# Reshaping a minibinder against a plant ubiquitin-like protease domain

The binder covered a surface made mostly of loops, where an exposed tryptophan, a few aliphatic side chains and several glycines lay alongside polar and acidic residues. That surface belonged to a ubiquitin-like protease family profile domain-containing protein from flowering plants (Mesangiospermae).

Target sequence: SSSFERDLSQFFVPLTAEDEKEVQDCLYGNGSSSKVLVLHEPSNIEVSREKFRCLRPHGWLNDEVINLYLELLKERGMREPKRFLKCHFFNTFFYKKLACGKTGYDYKSVKRWTTSRKLGYELIECDKIFVPVHQNVHWCLAIINMKAKTVQYLDSLGGDDFRVYEMLARYIVDEVKDKSNKEIDISSWTKESIDCIPLQENGWDCGMFMLKYIDFHSRGVSLSFGQEHMEYFRRRTAKEILRLRAD

Starting binder, 64 residues: MKKKLKKEAKKLFKKLLKDIKKKGLSMELLQEYYFKFFKLFKKNGVSYSEFRKEMDKILKKVKK

The predicted pose of the binder on its target:
Amino acid sequence: SSSFERDLSQFFVPLTAEDEKEVQDCLYGNGSSSKVLVLHEPSNIEVSREKFRCLRPHGWLNDEVINLYLELLKERGMREPKRFLKCHFFNTFFYKKLACGKTGYDYKSVKRWTTSRKLGYELIECDKIFVPVHQNVHWCLAIINMKAKTVQYLDSLGGDDFRVYEMLARYIVDEVKDKSNKEIDISSWTKESIDCIPLQENGWDCGMFMLKYIDFHSRGVSLSFGQEHMEYFRRRTAKEILRLRAD
Amino acid sequence: MKKKLKKEAKKLFKKLLKDIKKKGLSMELLQEYYFKFFKLFKKNGVSYSEFRKEMDKILKKVKK
């Protein structure tokens, strides 16, 4: 218990009274729904008050809030490369574009997303590559680990999805061939078994679980959280978005 | 799918339709019922793959 509490305290610093007041006002205040609360200029993502409200308890996280936060996690890793793993954060549209069009799998539709000119690095140099997956109305995550040669699928309802593994395995082969003109032996890649991940206990926190799976994995630490922390994470994520800075 | 599960799923679907009529359609409402269906199917031993197939059908009916 004390060991567990010590580990969690590093990642569960309470918001200041000032931060709580600002978050409360943006989530519940009477300002215009159309007011843009933040603009993340490098990604050109705007979050209006209406979009921001998805961070309220019971809110379904929308693409704008998720994608903005992923940009902040990307910036965090670049700012502190000795504290965080070298990661790539695909946005919420990548997997749909790759695997869910009328012809199914389509590498060509996403090949230009990961040019070294656009990224400033090669995708295959990353320790972990995060892929949000939208399943019906449910947010899930896939993680590609180039060094371990694995694909993980993390579903806060405890599910699994072999098709996601198949699509991402094909993507890895095509990406390596396209960007480095090498052929890799995909048979050496495995679908990593998922044991003991934190699971949601309500119907609305899947997006928050997904973001925290990404956050904790990008730090290289175990997923030391649960359902009881989701209200705190929503408020902390809200604060970090308003400051345009994740810590 | 077993008779008992099919009857319970139909009952839950009718509740969803009533809530849509009363509260309006929203992603929050759909996610809430996605979870209710998940719990129902899970306790009846239905595979996650089959659950997702049934949820696809249900969500298509709701979205028209």

All structures and binding outcomes here were computed, and none was measured.

The binder met the target with its second and third helices. At each step, a script made substitutions in the incumbent, meaning the best design so far. Substitutions were carried forward only when predicted binding became stronger.

## 1. L30→V and R52→I

Combining L30→V with R52→I weakened predicted binding. In the starting design, L30 on helix 2 rested against target V137, while R52 on helix 3 made a hydrogen bond to target Q135 and a salt bridge to D161. The variant could not be placed reliably, but isoleucine can form neither polar interaction, which was one likely cost.

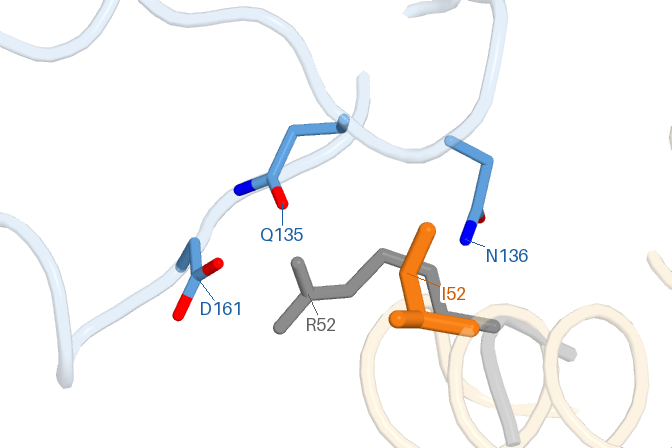
R52→I beside target Q135, N136 and D161, with the old side chain gray, the new one orange and target residues blue. In every panel, a dashed line is a polar contact in that particular model; some don't hold up in repeat predictions, and the text doesn't count them.

## 2. Q31→L and D56→T

Predicted binding was weaker with Q31→L and D56→T. On helix 2, Q31 had hydrogen-bonded to the backbone of target V137. Leucine gave up that bond, although it packed against target W60, V137, G203 and W204. On helix 3, D56 had hydrogen-bonded to target N136, which threonine only grazed. The added packing apparently did not repay the lost bonds.

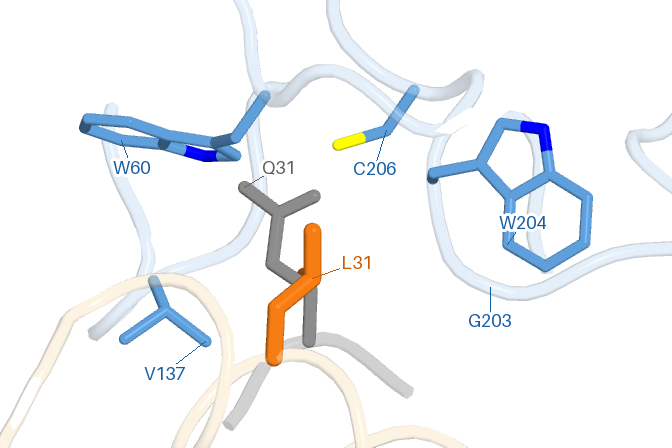
Q31→L among target W60, V137, G203, W204 and C206.

## 3. Y34→L and F35→T

Y34→L and F35→T made predicted binding much weaker. These helix 2 rings had covered a broad patch: Y34 lay against target N136, V137, H138 and L157, and F35 against target L157 and the E201–G203 loop. No dependable pose emerged, plausibly because the smaller side chains could not cover that area.

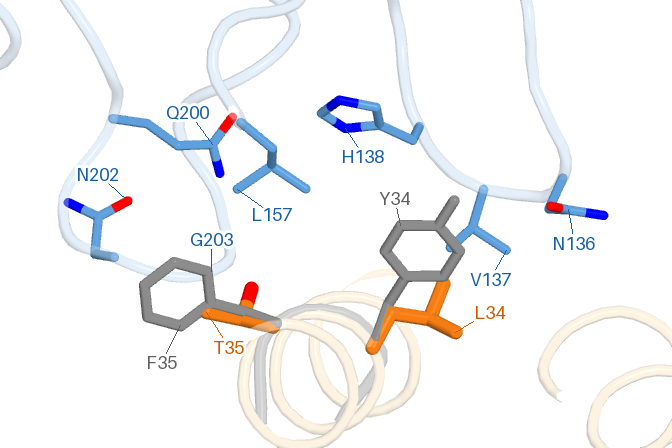
F35→T and Y34→L overlaid on the earlier design's pose, near target V137, H138, L157 and N202.

## 4. Q31→E and L59→V

The variant carrying Q31→E and L59→V had weaker predicted binding, and its placement was uncertain. Glutamate lacks glutamine's hydrogen-bond donor and may have suited the backbone of target V137 poorly. Valine also shortened the helix 3 side chain that had reached target N136. Either could have contributed.

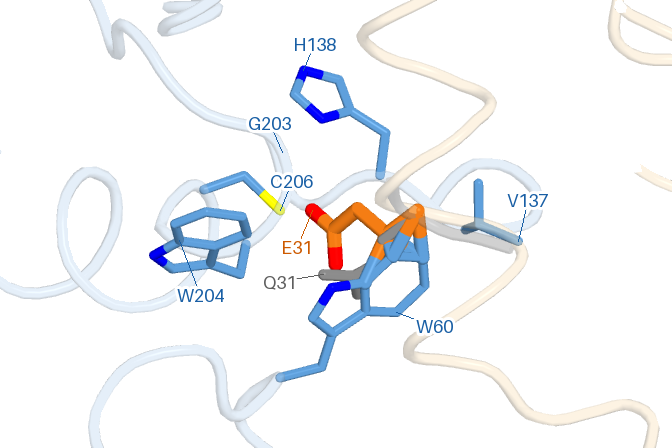
Q31→E with target W60, V137, H138 and W204.

## 5. L30→F and F35→L

With L30→F and F35→L, predicted binding became far weaker. The first substitution added bulk where the binder met target V137, and the second removed the ring beside target L157 and E201–G203. With no trustworthy pose, crowding at one site and lost packing at the other remained only possibilities.

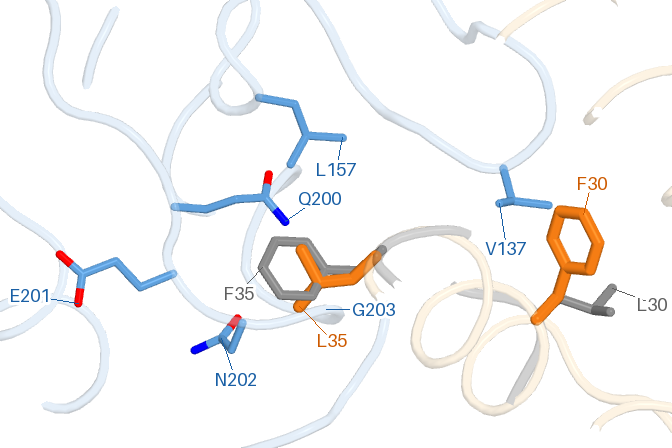
F35→L and L30→F superimposed on the earlier design's pose, with target V137, L157 and Q200–G203.

## 6. F38→I and L59→M

F38→I together with L59→M gave weaker predicted binding. Both positions kept their partners, I38 on helix 2 touching target L157 and M59 touching target N136. The binder shifted, however, so that its Y34 and F35 left target L157 while its Y48 moved onto that residue. These mild hydrophobic swaps seemed to unseat the central rings.

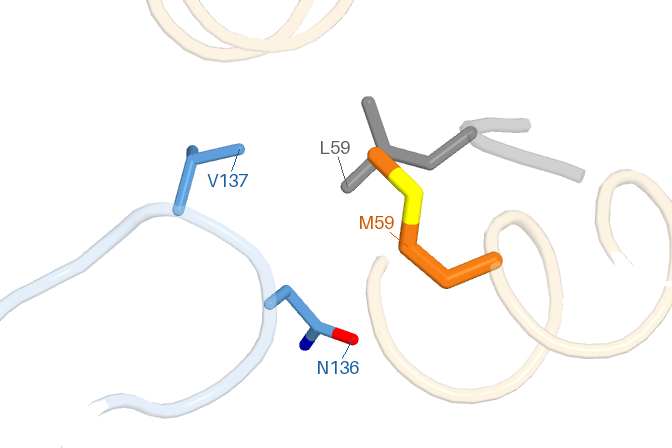
L59→M next to target N136 and V137.

## 7. Q31→E and F35→W

Predicted binding weakened sharply after Q31→E and F35→W, and the complex could not be modelled with confidence. Tryptophan may have been too large for the space along target E201–G203. Glutamate at binder position 31 had also featured in step 4, so the larger ring could not be blamed alone.

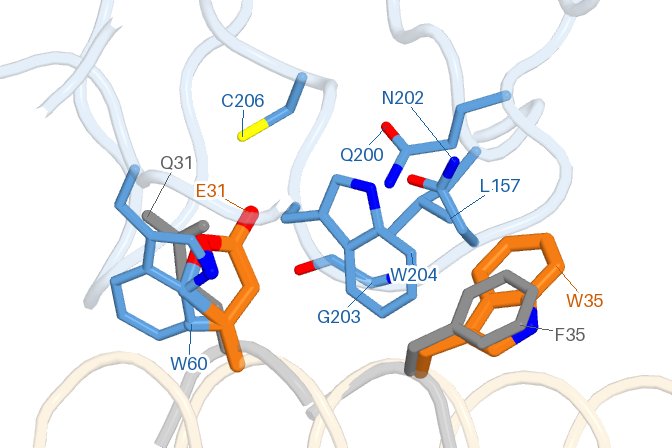
F35→W and Q31→E amid target W60, L157, N202, G203 and W204.

## 8. R52→K and L59→M

R52→K and L59→M led to weaker predicted binding. Lysine preserved the salt bridge to target D161, but lost arginine's packing there and its hydrogen bond to target Q135. M59 merely brushed target V137, and binder Y48 gained a contact with target D160. Charge alone may have been insufficient at position 52, though methionine was an alternative explanation.

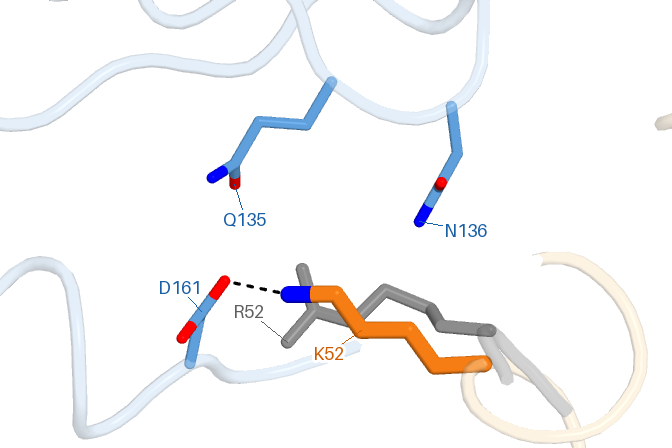
R52→K near target Q135, N136 and D161.

## 9. Y34→R and L59→F

Introducing Y34→R and L59→F left predicted binding weaker. R34 hydrogen-bonded to the backbone of target N136 and still touched H138, but lacked tyrosine's contacts with target V137 and L157. F59 lay against target N136 and V137. The new contacts perhaps counted for less than a ring bridging the hydrophobic residues.

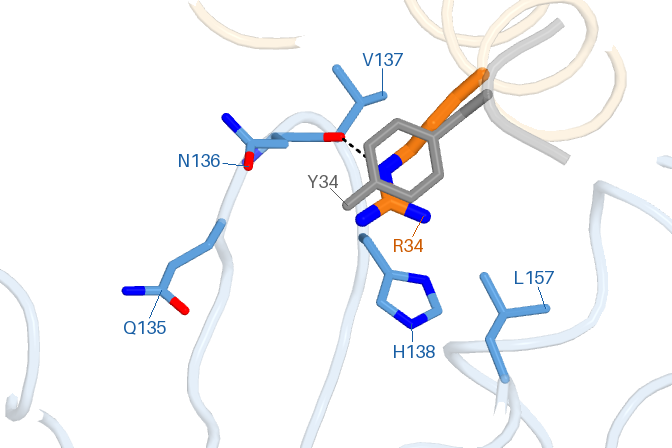
Y34→R with target Q135–H138 and L157.

## 10. M27→W and F38→I

Much weaker predicted binding followed M27→W and F38→I. On helix 2, flexible M27 had fitted against target W60 and V137, where a rigid indole may have lacked room. No reliable pose was available to confirm this, and isoleucine had also replaced the ring over target L157.

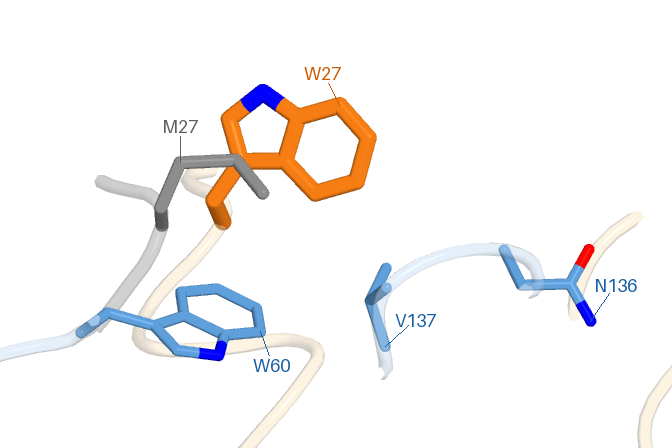
M27→W beside target W60, N136 and V137.

## 11. E28→N and F35→Y

E28→N and F35→Y strengthened predicted binding, and this variant replaced the starting design as the incumbent. On helix 2, E28 had simply leaned on target W60, whereas N28 hydrogen-bonded to its backbone. Y35 retained phenylalanine's contacts and added a hydrogen bond to the backbone of target E201. Binder Q31 also reached target G203. Both new bonds plausibly helped, since loops often leave backbone groups available, but their contributions were not separated.

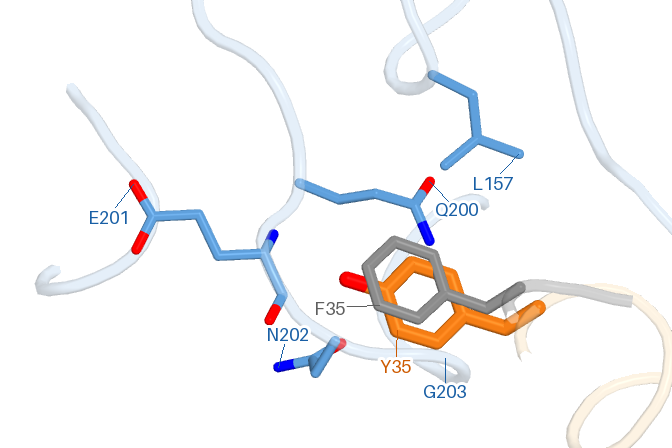
F35→Y alongside target L157 and Q200–G203.

## 12. N28→Q and M55→S

Predicted binding was essentially unchanged by N28→Q and M55→S, so neither was kept. The longer amide bonded to the backbone of target H58 instead of W60, possibly an even trade, and binder Q31 lost contact with target G203. On helix 3, M55 had only skimmed target N136, while serine found no lasting partner.

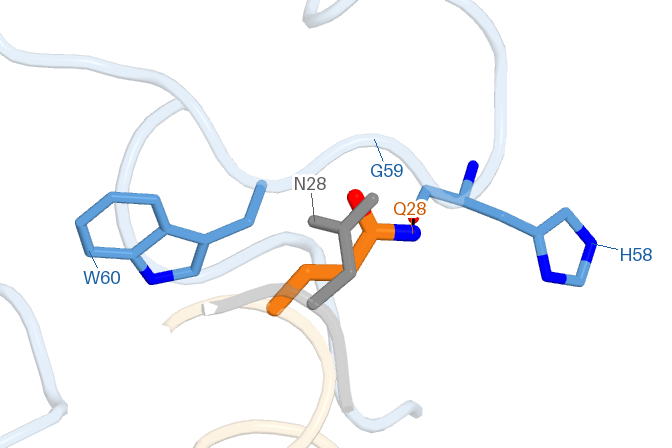
N28→Q by target H58, G59 and W60.

## 13. E32→I and Y48→H

E32→I and Y48→H produced stronger predicted binding, and both joined N28 and Y35 in the incumbent. On helix 3, H48 kept tyrosine's hydrogen bond to target D155 and contact with G159, and added packing against target L157. Position 32 on helix 2 hardly reached target G203 before or after, and binder Y34 lost contact with target N136. The compact histidine may have fitted better, although removing a negative charge near an acidic surface could also have helped.

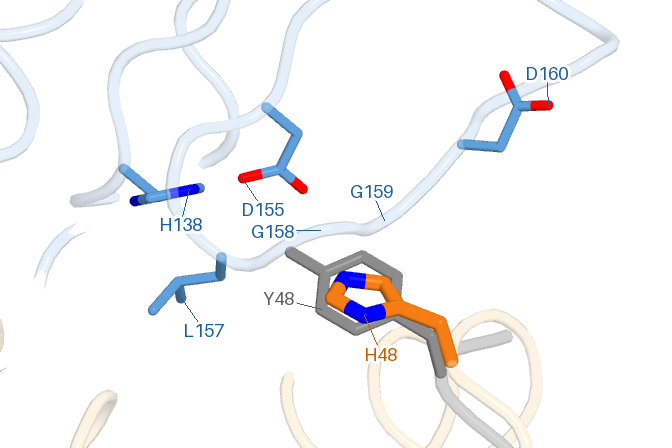
Y48→H among target H138, D155 and L157–D160.

## 14. L30→Y and D56→T

L30→Y with D56→T weakened predicted binding greatly. Y30 still met target V137, but T56 lost the hydrogen bond to target N136, as in step 2. Binder H48 also lost its bond to target D155, which formed a salt bridge with binder R52 instead, and binder Q31 left target G203 and W204. Disruption across both helices may explain the size of the drop.

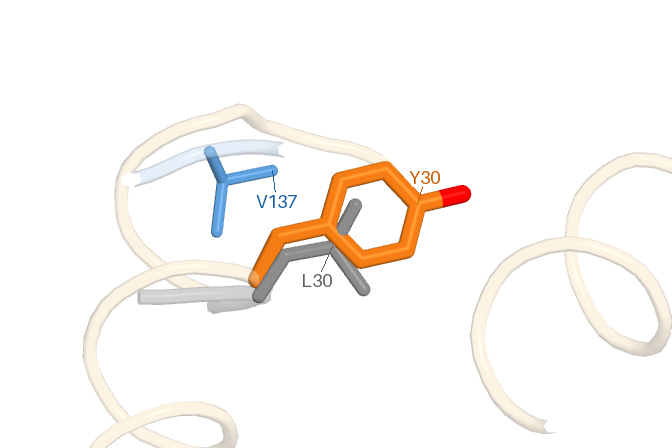
L30→Y next to target V137.

## 15. F38→H and K64→Q

After F38→H and K64→Q, predicted binding stayed about level and the incumbent stood. H38 still rested on target L157, though binder H48 no longer did, suggesting that another flat ring could serve at position 38. Residue 64, at the binder's tail, had no persistent target contact in either form.

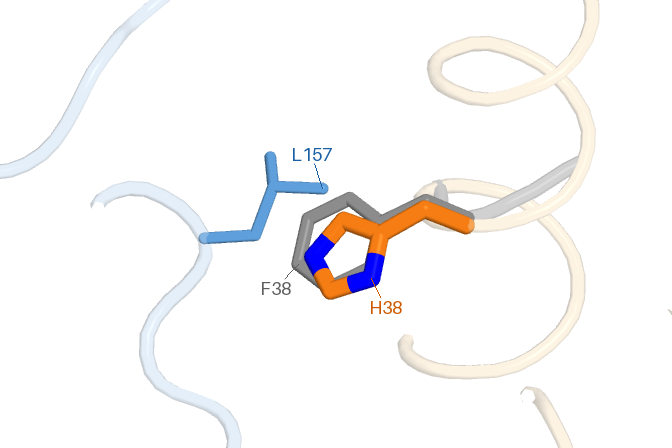
F38→H beside target L157.

## 16. M27→N and Q31→V

M27→N and Q31→V made little difference to predicted binding and were not retained. N27 preserved methionine's contacts with target W60 and V137. In the incumbent, Q31 hydrogen-bonded to the backbone of target H58 and touched W60, G203 and W204, whereas valine packed against target W60 and V137. That bond appeared dispensable, at least in this pairing.

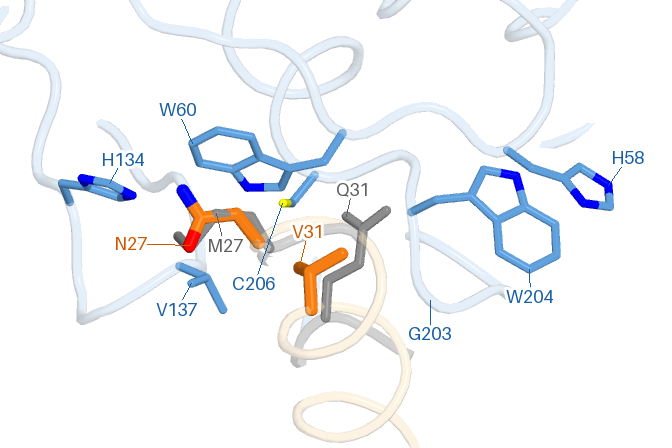
Q31→V and M27→N with target H58, W60, V137, G203 and W204.

## 17. Y35→H and R52→H

Predicted binding was far weaker with Y35→H and R52→H. H35 bonded to the backbone of target N202 but lost L157 and E201. R52 had engaged target Q135, D161 and the backbone of D160, while H52 scarcely reached Q135. The hydrogen bonds from binder H48 to target D155 and from binder D56 to target N136 also vanished. The shorter side chains probably loosened both helices.

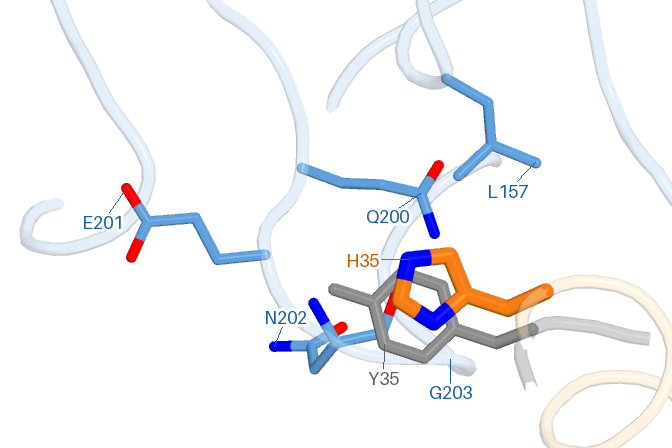
Y35→H near target L157 and Q200–G203.

## What this target wants from a binder

The best design came from step 13. It carried E28→N, E32→I, F35→Y and Y48→H, and its predicted binding was far stronger than that of the start, with a confidently modelled interface.

Final binder: MKKKLKKEAKKLFKKLLKDIKKKGLSMNLLQIYYYKFFKLFKKNGVSHSEFRKEMDKILKKVKK

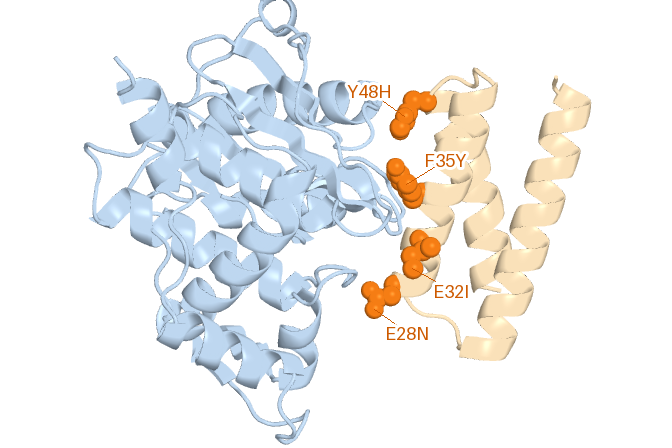
The whole final complex, with the target pale blue, the binder pale orange and side chains that differ from the start as orange spheres.

Because substitutions came in pairs, preferences at single positions remained inferences. On binder helix 2, the predictions favored aromatic rings around target L157: tyrosine at 34, tyrosine at 35 reaching the backbone of target E201, and phenylalanine or histidine at 38. They also favored a neutral amide at 28, bonded to the target's H58–W60 loop, with leucine kept at 30. Binder positions 27 and 31 tolerated asparagine and valine together, and isoleucine at 32 made little direct contact.

On helix 3, the predictions favored a polar network: histidine at 48 for target D155, arginine at 52 for target Q135, D160 and D161, and aspartate at 56 for target N136, with leucine at 59 packed alongside. They argued against non-aromatic residues at binder positions 34, 35 and 38, extra bulk at 27 or 30, glutamate at 31, and replacing R52 or D56. Variants with tryptophan or histidine at 35 also fared poorly, so a ring alone did not appear to be enough there.